Scientist: The starting design is a 79-residue minibinder: MRVRRLFEVEFRREGNLWILSFFSSNGTVVRVVSPRLSGRESVEEMLEIAVKAGFLDPRKYELLLERALRLLEELEREQ
Its target is the flagella basal body P-ring formation protein FlgA, from Rhizobiaceae: MLCLKNVMKNWLIGGLIGALMLPAAAFAQTKYAVVPNVTIYPGDVISENLVAPVAVTNPRLAGGYASAVDQVVGKVAKRTLIAGRTIPLAVLQEPYTVKRGTNVRLTFSSARMVITARGAPTQDAMVGDVIKVRNLDTGVTVNGTVMADGSVEVVQK

Co-folded model of the target and the binder:
């Protein structure tokens, strides 16, 4: 009778010990910095294959650098990133939301109507940029603001 | 659902919305969607805004206005 109860109690305690080992592994956090494997040039989109995490060897370097691969992948370099050097977060930017010559949706909205058409941006741009877009139906170039969904909203004076 | 078309101009009613569509030679469609479209003045305002915003060729304004008004009369008569 006591041996069966003690075995079941010990088995539950064994399961608890396994859970404790998981938290202990979480306490052993190593500081990492992300470095390029190869030189990355301005305007390049950074792919996962071009970077790797490395252990921080200088404990006085804190903040300002990418510490995880997901902070870097998909971003665009604003300047040359040299292989083996840390990547300052300040030199990363979001990729262009619209690209020159691609097909985007042009939208004009007012209180009473919405007008849509197809347009071709005249330049690469990010969300919030005001750019010229050629209306593919009329050939007219209009000014519009790049929206987060990849459309361009035309501004009427 | 009622649809009327005259050359490159189409009016359609979907629920409480009026849809004025212009077709181009390359197949691209310019759409104007409005919850309210009545009378000549409404069509003129829509076309003027579309021209000013660069969505409609100003050289085609009078022709497109004539066609749009003709289609609007047909749709209003049919309910």
């Amino acid at each position: 009778m006591l041996c069966l109860k003690n075995v079941m109690k010990n088995w539950l305690i064994g399961g608890l010990i396994g859970a404790l080992m998981l938290p202990a592994a979480a306490f052993a956090q190593t500081k990492y910095a992300v470095v390029p494997n190869v030189t990355i040039y301005p305007g390049d989109v950074i792919s996962e294959n071009l970077v790797a995490p490395v252990a921080v060897t200088n404990p006085r370097l804190a903040g300002g650098y990418a510490s995880a691969v997901d902070q870097v992948v998909g971003k665009v370099a604003k300047r040359t990133l040299i292989a083996g050097r840390t990547i300052p977060l300040a030199v990363l930017q979001e990729p262009y939301t619209v690209k020159r010559g691609t097909n985007v949706r042009l939208t004009f909205s007012s209180a009473r109507m919405v007008i849509t058409a197809r347009g071709a941006p005249t330049q690469d741009a990010m969300v919030g940029d005001v750019i010229k877009v050629r209306n593919l139906d009329t050939g007219v170039t209009v000014n519009g603001t790049v929206m987060a969904d990849g459309s361009v909203e035309v501004v009427q004076k | 659902m009622r649809v009327r078309r005259l050359f490159e101009v189409e009016f359609r009613r979907e629920g409480n919305l009026w849809i004025l569509s212009f077709f181009s030679s390359n197949g691209t469609v310019v759409r104007v969607v409005s919850p309210r479209l009545s009378g000549r003045e409404s069509v003129e305002e829509m076309l003027e805004i579309a021209v000013k915003a660069g969505f409609l060729d100003p050289r085609k304004y009078e022709l497109l206005l004539e066609r749009a008004l003709r289609l609007l009369e047909e749709l209003e008569r049919e309910q």
How does the binder sit?

Colleague: Every structure and binding effect here is computed, not measured. The residues we discuss above 100 are the target's; the rest are the binder's. The binder's fourth strand pairs with a target strand, Arg31 and Val33 making backbone hydrogen bonds with Thr116 and Val114. Its first helix covers Phe108 and Met113, Glu45 forms a salt bridge with Arg112, and Phe55 nestles among the target's strands.

Scientist: Val3 has no steady contact, Val32 rests on Met113 and Ile115, and Pro35 grazes Arg112. Does p.Val3Arg + p.Val32Ile + p.Pro35Lys loosen the hold?

Colleague: No, the predicted hold becomes far firmer, making this the incumbent, the design to build on. Lys35 bonds backbone to backbone with Arg112, plausibly because it has the amide hydrogen proline lacks. Ile32 keeps valine's partners and Arg3 finds none. The credit is not separable.

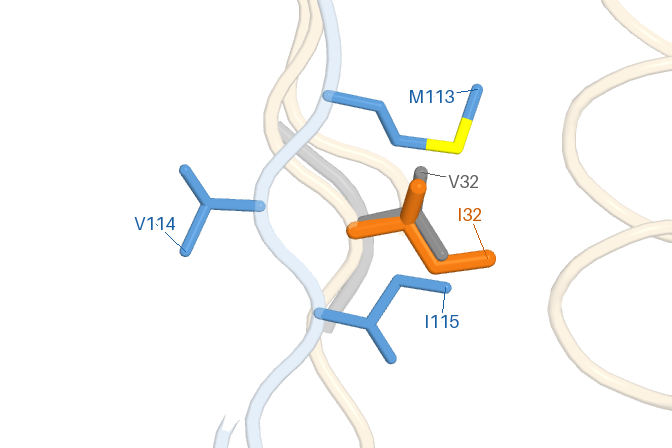
Binder swap p.Val32Ile, old side chain gray and new orange, beside target Met113, Val114 and Ile115 in blue. Only one of the repeated predictions is pictured each time, with dashes for its possible hydrogen bonds; the discussion ignores those that don't recur across predictions.

Scientist: Loop residue Thr28 touches Arg118 and hydrogen-bonds to Asp137, Ile32 meets Met113 and Ile115, and Leu56 brushes Thr138. Is p.Thr28Ile + p.Ile32Ser + p.Leu56Glu worth keeping?

Colleague: No, predicted binding declines sharply, and no reliable pose emerges. Removing threonine's hydroxyl and putting serine against hydrophobic partners may both hurt.

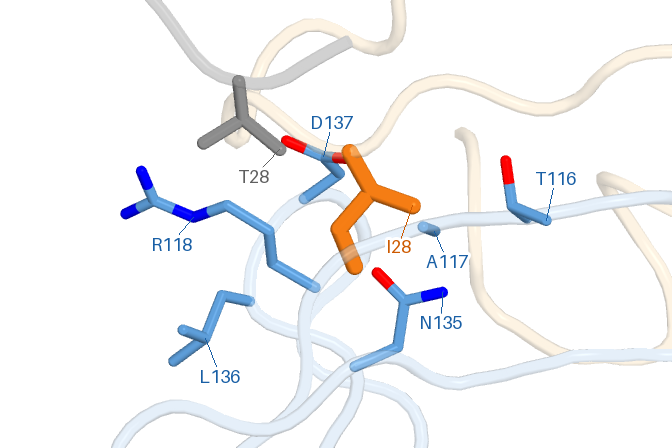
Swap p.Thr28Ile, laid onto the earlier pose, near target Arg118 and Asp137.

Scientist: Val30, on the pairing strand, skims Ile115, Thr116, Ala117 and Asp137. After p.Val30Trp, does the binder attach better?

Colleague: No, it is predicted to attach less well. Tryptophan leans on Ile115, but its bulk may disturb the strand's fit.

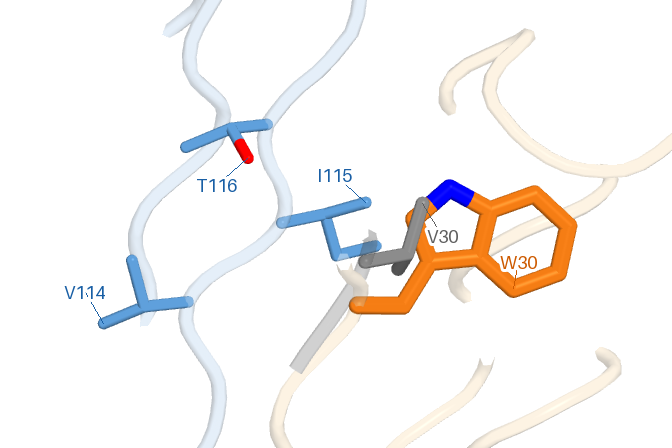
Swap p.Val30Trp, the old binder laid onto the new pose, beside target Val114, Ile115 and Thr116.

Scientist: Arg31 pairs with Thr116, Asp57 grazes Thr138, and Phe55 contacts a patch including Leu106, Phe108, Ile115 and Val154. Is p.Arg31Tyr + p.Phe55Leu + p.Asp57Glu an improvement?

Colleague: No, a large predicted regression, with no trustworthy pose. Leucine may underfill the ring's space, though the other swaps could contribute.

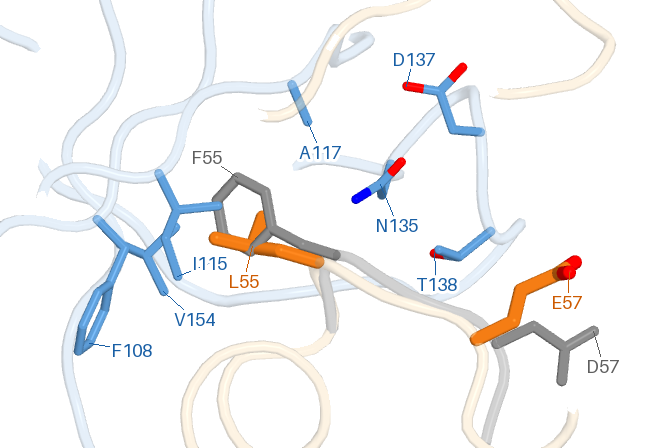
Swaps p.Phe55Leu + p.Asp57Glu near target Phe108, Ile115, Thr138 and Val154.

Scientist: Asn26 lightly touches Asp137, Val29 skims Thr116 and Ala117, and Val33 pairs with Val114. Can p.Asn26Met + p.Val29Tyr + p.Val33Trp out-bind the incumbent?

Colleague: No, it falls short in the prediction. Met26 just reaches Arg118, and Tyr29 brushes Thr116. Trp33 lies against Val114 without the backbone bond, which suggests weaker strand pairing.

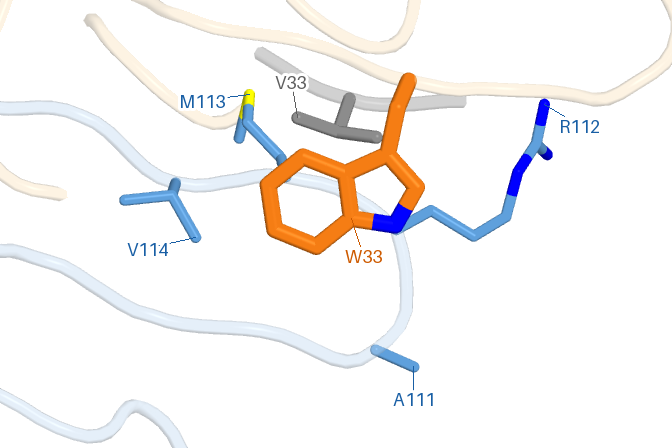
Swap p.Val33Trp, the old binder laid onto the new pose, beside target Met113 and Val114.

Scientist: Arg36 sits near the likewise positive Arg112, Lys52 has no steady partner, and Leu56 brushes Thr138. How's binding affected by p.Arg36Ile + p.Lys52Ala + p.Leu56Phe?

Colleague: Negatively, as modelled. Ile36 has no lasting contact, while Ala52 and Phe56 only graze Gln156 and Val140, respectively. Gly54 loses its backbone bond to Thr138, perhaps outweighing any relief from charge repulsion.

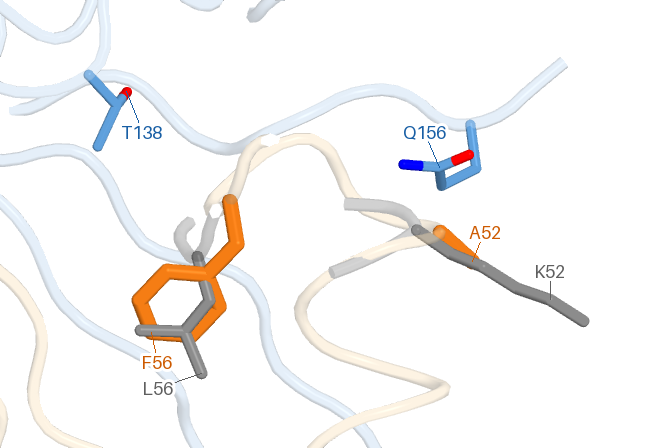
Swaps p.Lys52Ala + p.Leu56Phe with target Thr138 and Gln156.

Scientist: Loop residue Ser24 just reaches Asp137, and Ile32 rests on Met113 and Ile115. Does p.Ser24Gly + p.Ile32Thr reduce the hold?

Colleague: Yes, the predicted hold is greatly reduced and the pose uncertain. Again a polar residue at 32 faces a hydrophobic surface, although glycine might also loosen the loop.

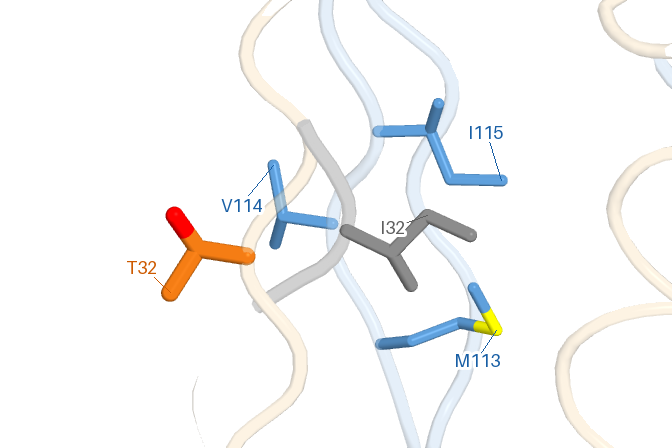
Swap p.Ile32Thr beside target Met113, Val114 and Ile115.

Scientist: Thr28 lies against Arg118 and bonds to Asp137. Would p.Thr28Arg alone be worth adopting?

Colleague: No, computed binding declines. Despite a charge opposite to Asp137's, arginine scarcely meets either partner, and the hydrogen bond disappears. Short threonine probably fits better.

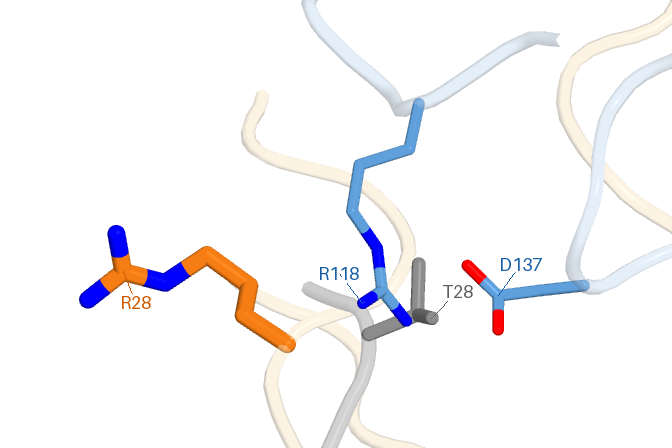
Swap p.Thr28Arg near target Arg118 and Asp137.

Scientist: Ile32 covers Met113 and Ile115, and Ala53, on the first helix, touches Phe108. After p.Ile32Val + p.Ala53Leu, does the binder attach better?

Colleague: No, it is expected to attach less well. Val32 keeps both partners and Leu53 adds Gln156, but Ile49 comes off Phe108. Leucine may displace that packing, or valine may fill too little space.

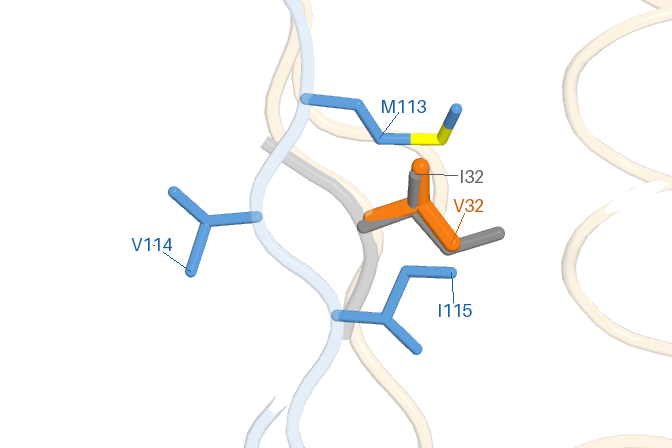
Swap p.Ile32Val beside target Met113, Val114 and Ile115.

Scientist: Arg31 pairs with Thr116, and helix residue Ala50 skims Ile115. Does p.Arg31Met + p.Ala50Ile represent an improvement?

Colleague: No, a severe computed regression, without a dependable pose. Methionine can still offer backbone bonds, so crowding at 50 is a plausible but unproven cause.

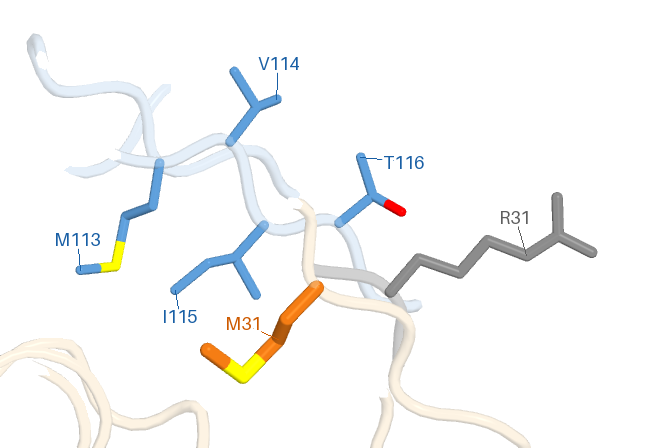
Swap p.Arg31Met alongside target Met113 through Thr116.

Scientist: Ser42 and Glu44, on the first helix, make no steady target contact. Can p.Ser42Asp + p.Glu44Arg out-bind the incumbent?

Colleague: Yes, it is predicted to, and both swaps carry forward. Asp42 forms a salt bridge with Arg112, and Arg36 gains a backbone hydrogen bond to it. Arg44 finds no partner, so charge pairing at 42 is the likelier explanation, though it isn't isolated.

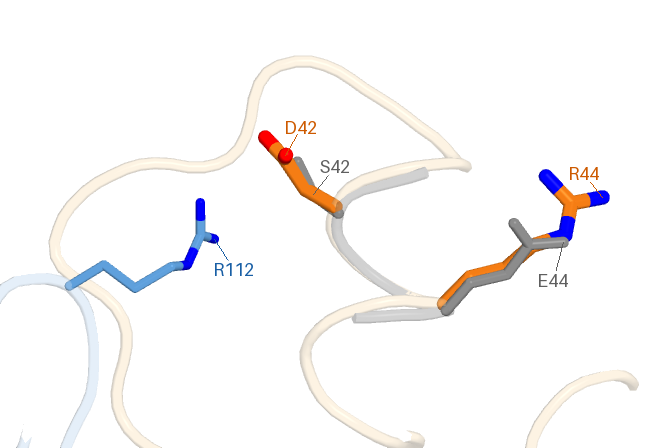
Swaps p.Ser42Asp + p.Glu44Arg with target Arg112.

Scientist: Asn26 now hydrogen-bonds to Leu136's backbone, while Glu14 in the second strand and Tyr61 in the second helix lack steady contacts. How's binding affected by p.Glu14Lys + p.Asn26Gly + p.Tyr61Arg?

Colleague: Negatively, by prediction. Lys14 and Arg61 remain unengaged, and Gly26 merely brushes Arg118. Val29 replaces Val30 against Asp137, and Thr28 loses its bond there. Losing the loop's hydrogen bonds may be the cost.

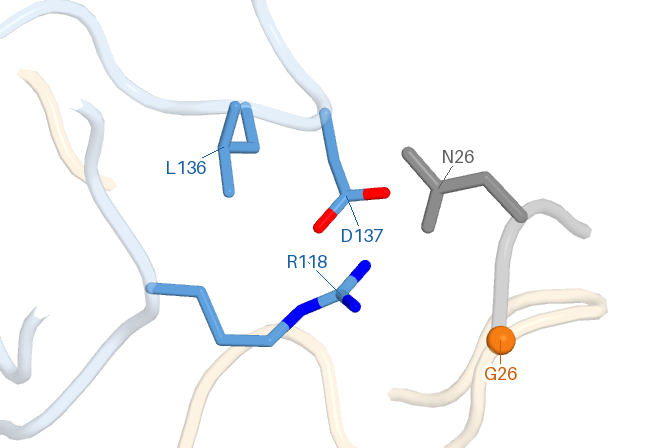
Swap p.Asn26Gly near target Arg118, Leu136 and Asp137.

Scientist: Gly27, in that loop, has no steady partner. Does p.Gly27Glu weaken the hold?

Colleague: No, the modelled hold is about the same, so the incumbent stays. Glu27 makes a salt bridge with Arg118, but Ser24 and Thr28 lose hydrogen bonds to Asp137. Gain and loss may cancel.

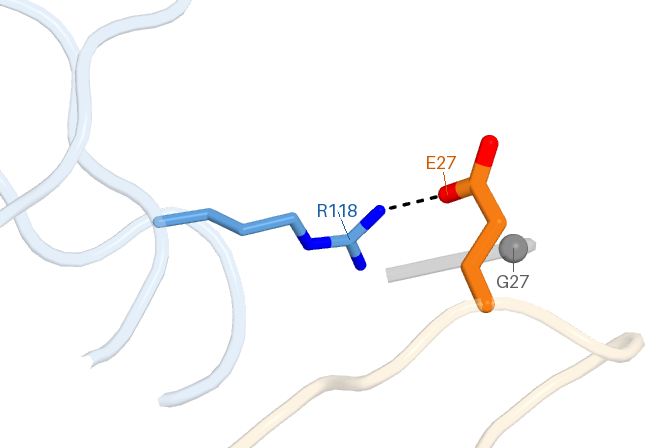
Swap p.Gly27Glu, the old binder laid onto the new pose, with target Arg118.

Scientist: Ala53 rests on Phe108. Would p.Ala53Ile be worth keeping?

Colleague: Yes, predicted binding improves, and it joins the incumbent. Ile53 reaches both Phe108 and Gln156, and Ile49 adds Ile115, suggesting snugger helix packing. Asn26 gains a backbone bond to Arg118 and Val29 replaces Val30 against Asp137, although Ser24 and Thr28 lose their bonds there. The earlier leucine differs in shape and comes with another swap, so size alone may not explain this.

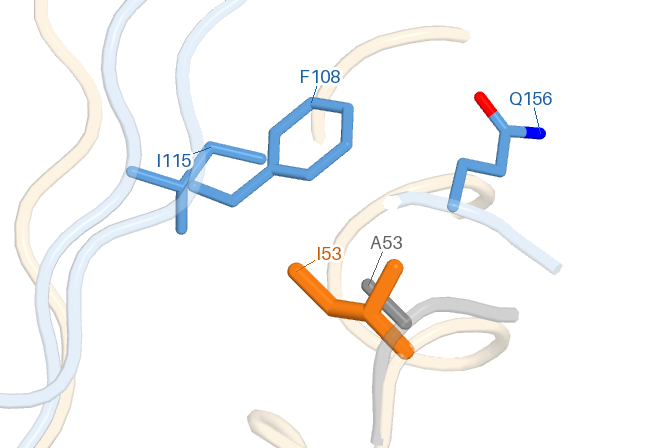
Swap p.Ala53Ile among target Phe108, Ile115 and Gln156.

Scientist: Ser34, ending the pairing strand, grazes Arg112 and Met113. After p.Ser34Ala, is attachment better?

Colleague: No, it is computed to be about as before, so serine stays. Alanine makes the same faint contacts, and Ile32 regains contact with Met113. The hydroxyl seems dispensable.

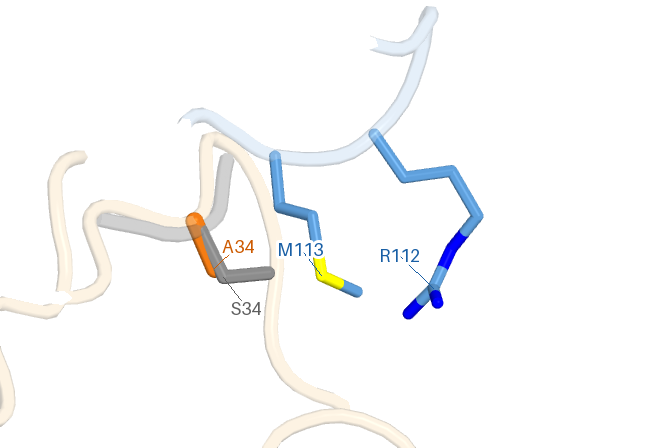
Swap p.Ser34Ala beside target Arg112 and Met113.

Scientist: Lys35 shares a backbone bond with Arg112. Is p.Lys35Ile an improvement?

Colleague: No, predicted binding is neither better nor worse, and lysine remains. Isoleucine preserves the bond and adds packing against Arg112, so the backbone probably matters more here than the side chain.

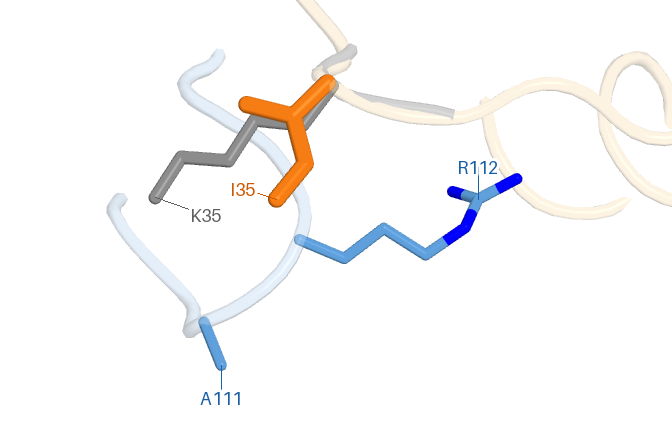
Swap p.Lys35Ile beside target Ala111 and Arg112.

Scientist: Phe55 contacts Leu106, Thr107, Phe108, Ile115, Thr116, Ala117 and Val154. Can p.Phe55Trp out-bind the incumbent?

Colleague: No, it is predicted to fall short. Tryptophan keeps those partners and adds Asn135, and Ile32 regains Met113, but Ala50 comes off Ile115. The larger ring may push the helix away.

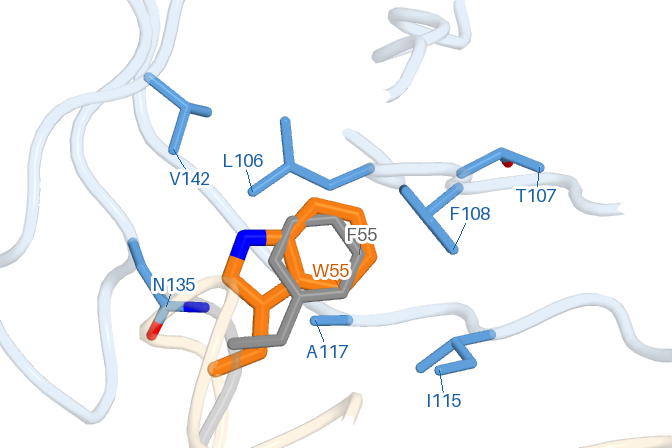
Swap p.Phe55Trp among target Leu106, Phe108, Ile115 and Asn135.

Scientist: Which design is best overall?

Colleague: The one carrying p.Val3Arg + p.Val32Ile + p.Pro35Lys + p.Ser42Asp + p.Glu44Arg + p.Ala53Ile. It is predicted to bind far better than the start, with a confidently modelled interface. Its sequence is: MRRRRLFEVEFRREGNLWILSFFSSNGTVVRIVSKRLSGREDVREMLEIAVKIGFLDPRKYELLLERALRLLEELEREQ

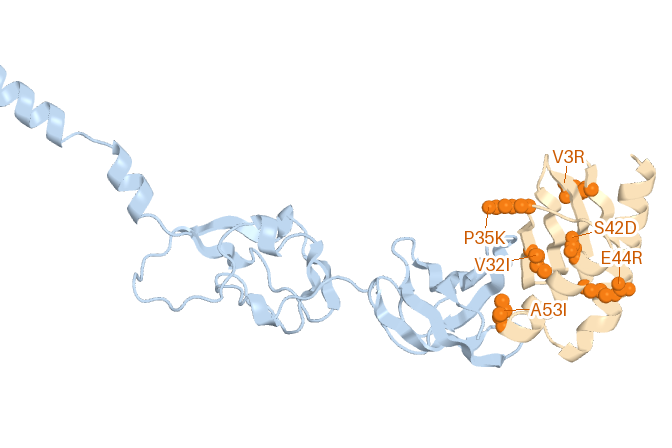
The final complex, target pale blue and binder pale orange, with side chains that differ from the start as orange spheres.

Scientist: What does this target want from a binder?

Colleague: The predictions favor backbone pairing from binder positions 31, 33 and 35 to target Thr116, Val114 and Arg112, with lysine or isoleucine serving equally at 35. Over target Phe108, Met113 and Ile115, they favor closely fitted hydrophobic side chains: Ile32, Met46, Ile49, small Ala50, Ile53 and Phe55. At the edges, they favor acidic residues near Arg112, namely Glu45 and probably Asp42, and loop hydrogen bonds from Asn26 and Gly54.

They disfavor tryptophan at 30 or 55 and arginine at 28. Less certainly, because those swaps come in combinations, they disfavor polar residues at 32, bulk at 33 or 50, and leucine at 55. Any added contact has to be weighed against the contacts it displaces.